The binder covers a surface of helices and neighbouring loops on CopZ, a copper chaperone from Halobacteroidaceae.

Target sequence: MRTETFEVKGMSCQHCKAAVKSALENVKGVEEARVNLEMGKVEVKFNKDESKLDKLKDEVRAAGYEVS

Starting nanobody (VHH) sequence: QVKLEESGGGLVQAGGSLRLSCAASERNGGISQMAWFRQAPGAEREFVAVIIWSSGRTYYADSVKGRFTISRDNAKVTVYLQMNNLKREDTAVYFCAVAVMSRRGGETTYDEYWGQGTQVTVSS

Modelled complex:
Amino acid sequence: MRTETFEVKGMSCQHCKAAVKSALENVKGVEEARVNLEMGKVEVKFNKDESKLDKLKDEVRAAGYEVS
Amino acid sequence: QVKLEESGGGLVQAGGSLRLSCAASERNGGISQMAWFRQAPGAEREFVAVIIWSSGRTYYADSVKGRFTISRDNAKVTVYLQMNNLKREDTAVYFCAVAVMSRRGGETTYDEYWGQGTQVTVSS
Repeated sequence: MRTETFEVKGMSCQHCKAAVKSALENVKGVEEARVNLEMGKVEVKFNKDESKLDKLKDEVRAAGYEVS
Repeated sequence: QVKLEESGGGLVQAGGSLRLSCAASERNGGISQMAWFRQAPGAEREFVAVIIWSSGRTYYADSVKGRFTISRDNAKVTVYLQMNNLKREDTAVYFCAVAVMSRRGGETTYDEYWGQGTQVTVSS
């Protein structure tokens, strides 16, 4: 299992947090996602053999948020 | 200000279905997402479903996946929640919520607006 943290812009509300968390946790290999609204960061714990960080970032972009 | 008007709640037998509606009836520019949350007595409010307004992508809580479907009508600025195969644990007040994009100092942020809630009661 691997834990990565990345920045996400535009997360300013509880809906945003729920959407991002759900989008990430629905990806195969993701065990848990934690969203920090104040810092604009997302921490994700995932199986590197089943998923990759770039793919997880793309899921967040598809949910409508900017990922740097 | 965004005004949300929920409807469709009620009493239903276990295994039954209900369809909730939520219309944004005032200013509707900048809507980013519409969502459903629920709160059972003595519990914390929990996420149920969300639809991303621009793309139509949907996400669900695990507890309702395969049973609930969120959908929208863009022209009416209305979101729906189709609830099938209802269980006693689905009993709660269901809240519609909307995230509205706003700009502050050149940054995009989102403001939250909540409906009053509609009671869904599932009897055995």

The helical part of this surface includes target His15, Cys16, Ala19, Asn26, Glu59 and Ala63, and the loops contribute Gly10, Ser12, Cys13, Tyr65 and Glu66. Numbering runs sequentially along each chain, without an antibody scheme. All structures and effects come from computation, not from experiment.

Every mutation is in the binder, and target residues are marked as such. Each variant is built on and compared with the current lead, initially the starting nanobody.

## Variant 1

Problem: What does Gln33His/Ala97Thr/Thr108Leu/Tyr110Leu do to the starting design?

Solution: It underperforms in silico. Neither design has a reliable binding pose, so contacts cannot explain these changes to CDR1 (position 33) and CDR3.

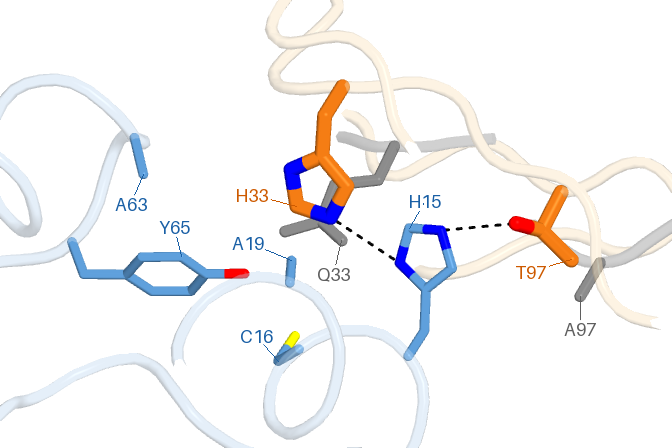
Gln33His/Ala97Thr near target His15 and Tyr65, with old side chains gray, new ones orange and target residues blue. The close-ups each come from a single predicted structure, whose polar contacts are dashed; the text counts only contacts that most of the models share.

## Variant 2

Problem: How does Ala97Leu/Tyr110Arg in CDR3 fare?

Solution: Predicted affinity is lower. The mutations add bulk at 97 and a positive charge at 110, but the placement on the target stays uncertain.

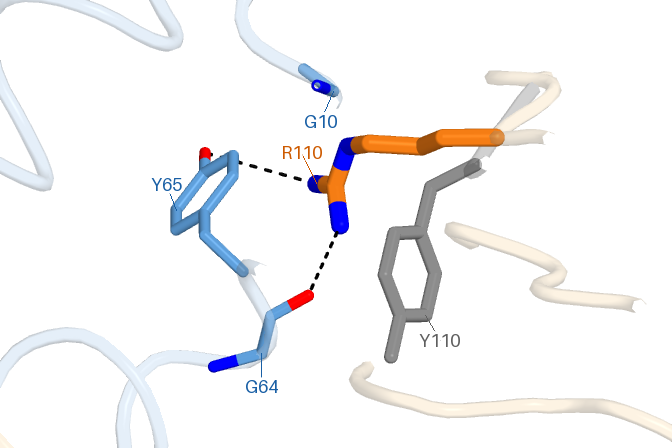
Tyr110Arg near target Gly10, Gly64 and Tyr65, with the old binder laid onto the new pose.

## Variant 3

Problem: What follows from Ala99Gly/Thr109Val/Tyr110Pro/Tyr113Gly, all in CDR3?

Solution: Predicted affinity falls. Glycine frees a backbone and proline restricts it, so the loop may change shape, though there is no dependable pose to check.

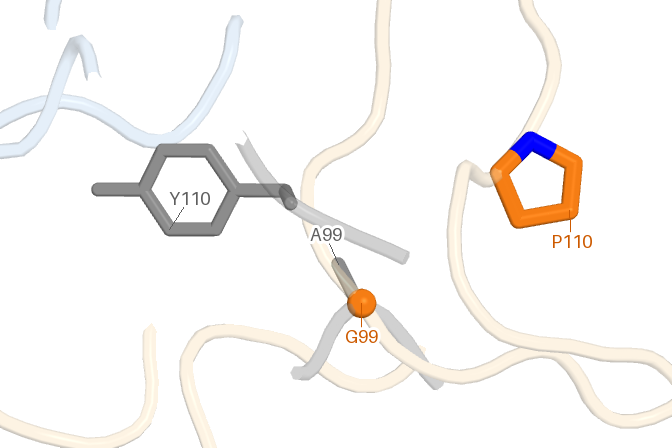
Tyr110Pro/Ala99Gly, with the old binder laid onto the new pose and no target residue close enough to draw.

## Variant 4

Problem: What is the effect of Tyr110Phe/Glu112Arg in CDR3?

Solution: The variant underperforms in silico. It removes a hydroxyl and reverses a charge, again without a trustworthy pose. The starting design remains the current lead.

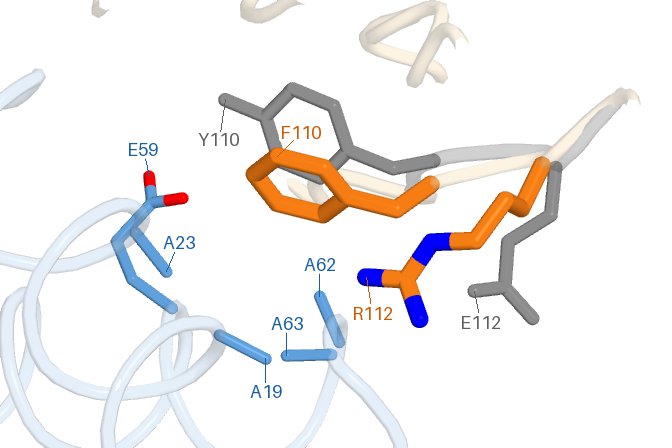
Tyr110Phe/Glu112Arg near target Ala19, Glu59 and Ala63, with the old binder laid onto the new pose.

## Variant 5

Problem: How does Ala97Ser/Thr108Met/Thr109Tyr/Tyr110His in CDR3 compare?

Solution: Predicted affinity rises sharply, and this becomes the current lead. A well-defined pose appears. Ser97 hydrogen-bonds to target His15, Met108 rests against target Gly10 and Glu66, and Tyr109 grazes target Gly10 and Ser12. His110 hydrogen-bonds to the backbone of target Gly10, reaches target Ser12 with a hydrogen bond from its own backbone, and lies against target Cys16 and Tyr65.

Histidine's compact, polar ring may suit this loop in a way that Tyr, Leu, Arg, Pro and Phe do not, but the four mutations share the credit.

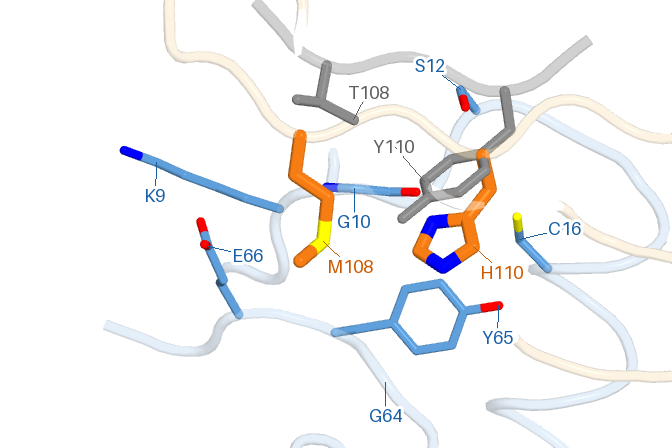
Tyr110His/Thr108Met among target Gly10, Ser12, Cys16, Tyr65 and Glu66.

## Variant 6

Problem: What happens with Ile52Phe/Tyr59Phe/Tyr109Ile/Glu112Pro?

Solution: The modelled interface deteriorates severely, leaving no reliable pose. In the lead's CDR2, Ile52 contacts target Ala63, while Tyr59 lies along target Ser22, Ala23 and Asn26 and hydrogen-bonds to target Glu59. In CDR3, Glu112 bonds to the backbone of target Gln14 and His15. Phe and Pro lack the polar groups for these bonds, a plausible but unisolated cause.

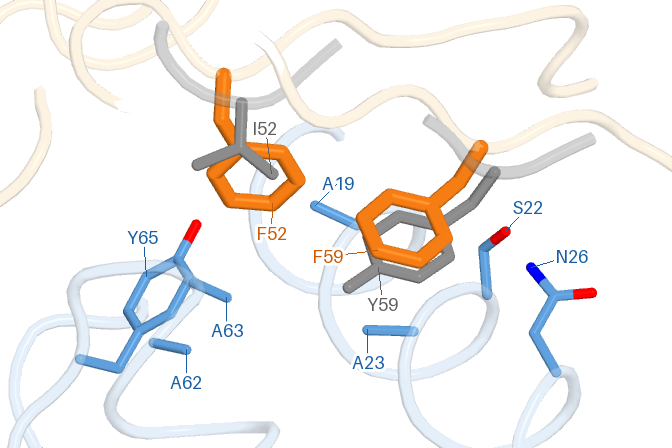
Tyr59Phe/Ile52Phe beside target Ser22, Ala23, Asn26 and Ala63.

## Variant 7

Problem: Where does Gln33Asn/Ser97Ala leave the design?

Solution: Predicted affinity decreases. The shorter Asn33 keeps Gln33's hydrogen bonds to target His15 and Tyr65, but loses the packing against them and the bond to the backbone of target Ala63. Ala97 cannot hydrogen-bond to target His15. Elsewhere, packing shifts and Tyr59 loses its bond to target Glu59. Reach at 33 and a hydroxyl at 97 may both matter.

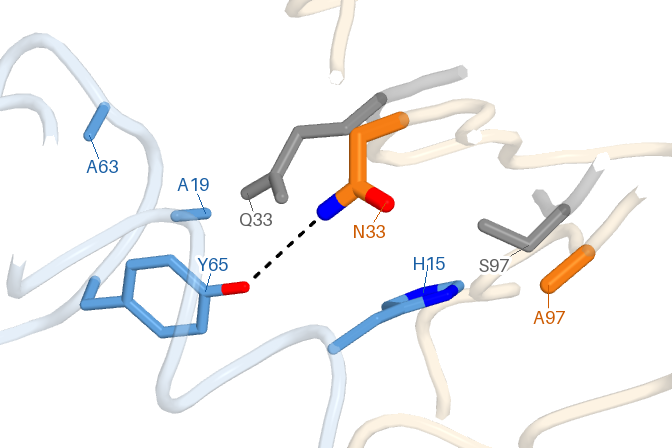
Gln33Asn/Ser97Ala beside target His15, Ala63 and Tyr65.

## Variant 8

Problem: What does Ala35Gln/Glu112Tyr change?

Solution: Predicted affinity is far lower, and the pose becomes uncertain. Ala35 in CDR1 only brushes target His15, where Gln may be too large. Glu112 sits against target Cys13 and bonds to backbone at the start of a helix, a setting that generally suits a carboxylate better than an aromatic ring. Either mutation could be responsible.

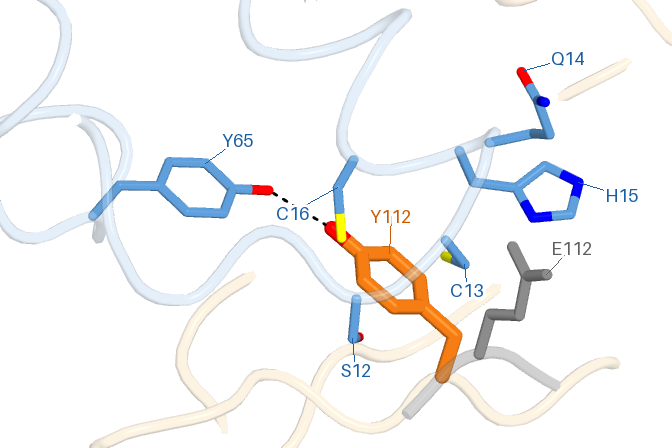
Glu112Tyr beside target Cys13, Gln14 and His15.

## Variant 9

Problem: How does Ser32Gly/Val50Met/Tyr59Asn/Tyr109Trp perform?

Solution: It underperforms in silico. Met50 in CDR2 and Trp109 press more closely on target Ala19 and Ser12, respectively. However, Asn59 merely skims the helix that Tyr59 covers, without the bond to target Glu59, and Gly32 in CDR1 gives up light contact with target Ala63 and Gly64. Met108 also loses its packing. These losses apparently outweigh the gains.

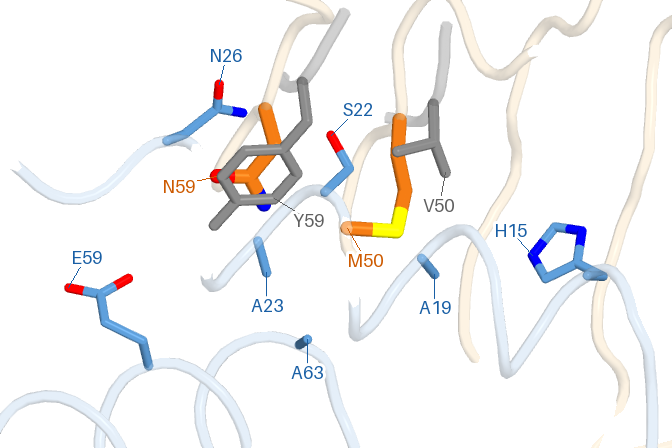
Tyr59Asn/Val50Met near target Ala19, Ala23, Asn26 and Glu59.

## Variant 10

Problem: What comes of Val98Ser/Ala99Thr/Met101Thr/Arg103Tyr in CDR3?

Solution: The modelled interface improves, and all four mutations are carried forward. Ser98 grazes target His15 and Thr99 leans on it, like their predecessors, while position 101 stays out of steady contact. Tyr103 gives up Arg103's salt bridge with target Glu66, which therefore seems dispensable. Tyr59 gains packing against target Glu59, but the contacts explain the improvement only in part.

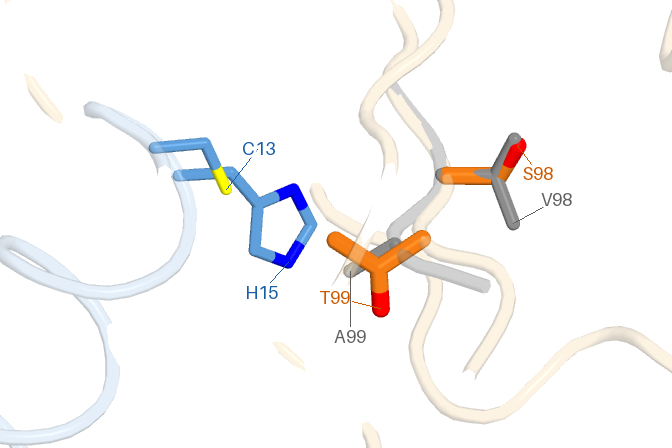
Ala99Thr/Val98Ser near target Cys13 and His15.

## Variant 11

Problem: What is the result of Ser98Val/Met108Ile in CDR3?

Solution: Predicted affinity falls steeply, and no credible pose remains. Val98 is compatible with the pose in variant 5, so suspicion rests on position 108. Branched Ile may not fit against target Gly10 and Glu66 as the long, flexible Met does.

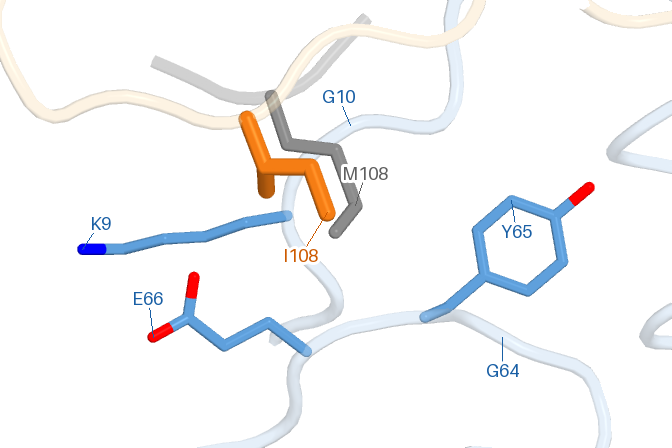
Met108Ile near target Lys9, Gly10 and Glu66.

## Variant 12

Problem: How does the design respond to Gly30Ser/Ser102Val?

Solution: Predicted affinity increases, making this the current lead. Neither position, in CDR1 and CDR3 respectively, holds steady contact with the target before or after. An effect on loop shape is possible, but contacts offer no explanation.

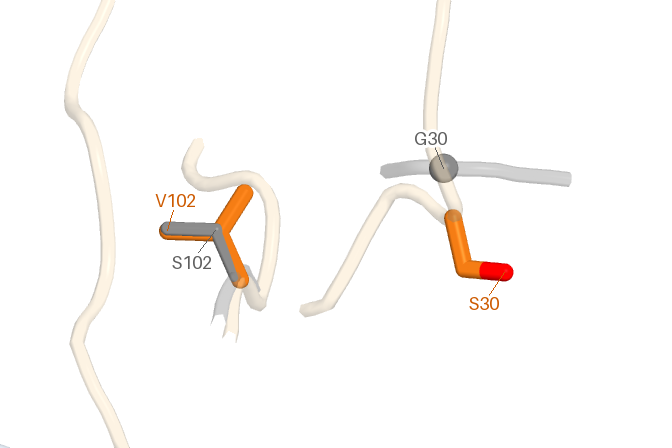
Gly30Ser/Ser102Val, with no target residue close enough to draw.

## Variant 13

Problem: What does Arg57His/Ser98Gln do?

Solution: Predicted affinity is lower. Arg57 in CDR2 forms a salt bridge with target Glu59 and rests on target Ala62, whereas the shorter, mostly neutral His only brushes that glutamate. Framework Tyr60 also loses its backbone hydrogen bond to target Asn26. Position 98 still grazes target His15, so Arg57His is the likelier cause.

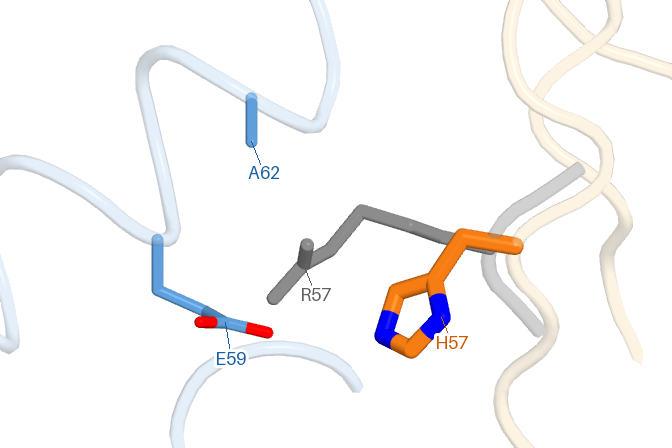
Arg57His beside target Glu59 and Ala62.

## Variant 14

Problem: How does Gln33Asn/Ile52Arg/Thr99Ala/Met108Gln fare?

Solution: It underperforms in silico by a wide margin. This time Asn33 loses the hydrogen bonds to target His15 and Tyr65, again suggesting it is too short to make all of Gln33's contacts. Gln108 keeps target Glu66 but lets go of target Gly10, and Tyr60's bond to target Asn26 disappears. Ala99 still meets target His15, and Arg52 adds a bond to the backbone of target Ala62, without rescuing the variant.

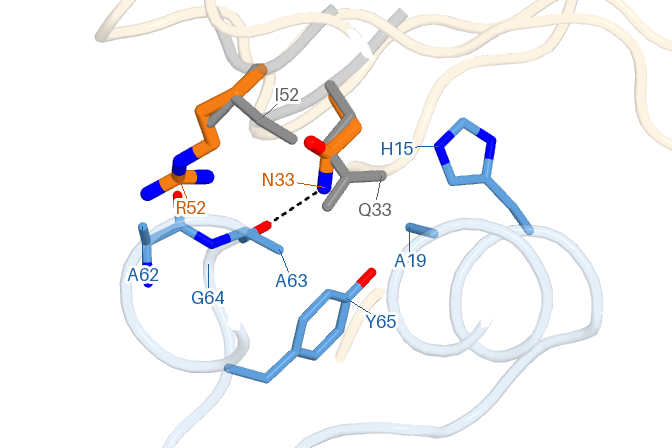
Gln33Asn/Ile52Arg near target His15, Ala62, Ala63 and Tyr65.

## Variant 15

Problem: What follows from Gln33Leu/Arg57His/Ser98Lys/Tyr109Val?

Solution: Predicted affinity decreases greatly, with no dependable pose. Leu cannot make Gln33's hydrogen bonds, His57 removes the arginine paired with target Glu59, Lys98 brings charge near target His15, and Val109 replaces the ring resting on target Ser12. Their separate costs are unknown.

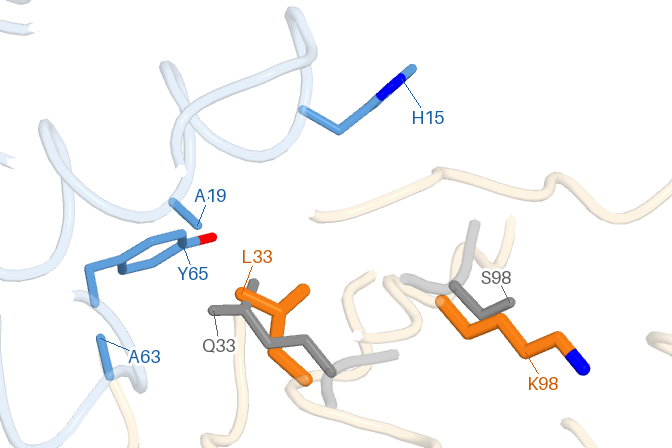
Gln33Leu/Ser98Lys near target His15, Ala63 and Tyr65.

## Variant 16

Problem: What is the effect of Gln33Val/Glu107Gln/Tyr109Ser/Glu112Tyr?

Solution: The modelled interface deteriorates badly, and the placement becomes unreliable. Glu107 in CDR3 only skims target Lys9. The loss of Gln33's amide, Tyr109's ring and Glu112's carboxylate probably matters more, since each makes firmer contact in the lead.

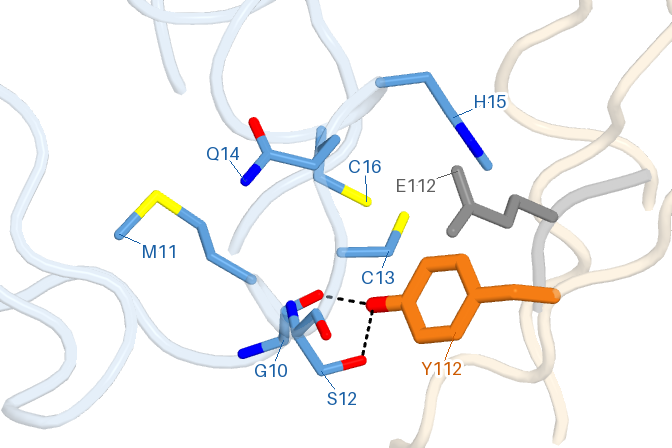
Glu112Tyr near target Ser12, Cys13, Gln14 and His15.

## Variant 17

Problem: How does Tyr103His/Tyr109Phe in CDR3 compare?

Solution: Predicted affinity falls. Phe109 still lies against target Ser12, but His103 loses Tyr103's light touch on target Glu66, and Met108 slips off target Gly10. The tyrosines may help position the loop.

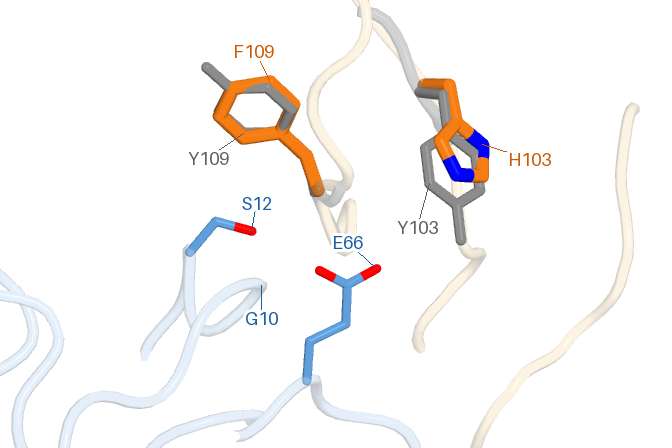
Tyr109Phe/Tyr103His near target Gly10, Ser12 and Glu66.

## Variant 18

Problem: What happens with Gly29Pro/Ile31Leu in CDR1?

Solution: The variant outperforms the current lead in silico, and both mutations are kept. Neither position has lasting contact with the target, before or after. Proline might stiffen the loop, but the contacts do not account for the gain.

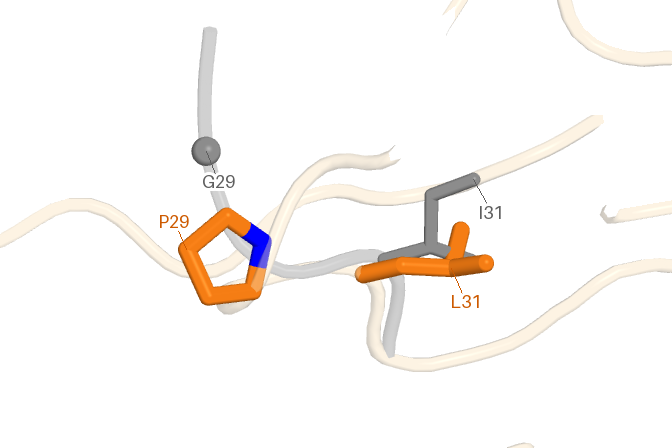
Gly29Pro/Ile31Leu, with the old binder laid onto the new pose and no target residue close enough to draw.

## The final design

Variant 18 is the overall best, combining the mutations of variants 5, 10, 12 and 18. Its interface is confidently modelled, and its predicted affinity is far higher than the starting design's.

Final sequence: QVKLEESGGGLVQAGGSLRLSCAASERNPSLSQMAWFRQAPGAEREFVAVIIWSSGRTYYADSVKGRFTISRDNAKVTVYLQMNNLKREDTAVYFCSSTVTVYRGGEMYHDEYWGQGTQVTVSS

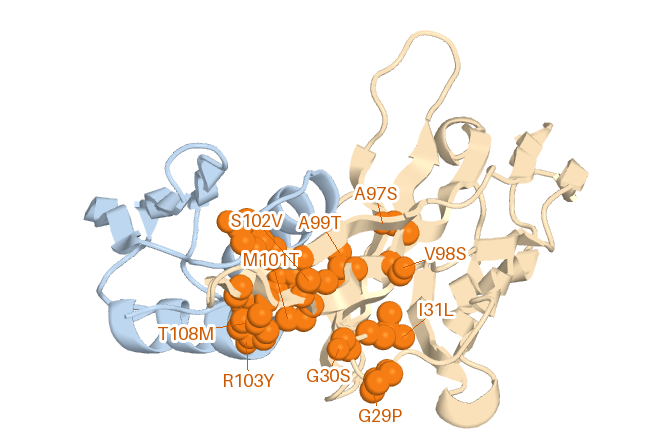
The whole final complex, with the target pale blue, the binder pale orange and side chains that differ from the start as orange spheres.

## What this target wants

The predictions favor a binder that surrounds target His15 with a long amide at 33 (Gln), a small hydroxyl at 97 (Ser) and a compact residue at 99 (Thr). Along the target loop from Gly10 to Cys13, they favor flexible Met108, aromatic Tyr109 and hydrogen-bonding His110, with the carboxylate of Glu112 meeting the backbone where the helix begins.

On the helices, the preferred partners for target Glu59 are the positive charge of Arg57 and the ring and hydroxyl of Tyr59. Ile52 covers target Ala63, framework Phe37 and Phe47 supply hydrophobic packing around target Ala18, and the backbone of Tyr60 bonds to target Asn26. Loop positions away from the target are also worth varying.

Because mutations always come in groups, these preferences remain inferences. The predictions argue against shortening Gln33 or making it nonpolar, replacing Arg57 with His, removing Tyr59's hydroxyl or ring, putting Ile or Gln at 108, and giving up the acid at 112.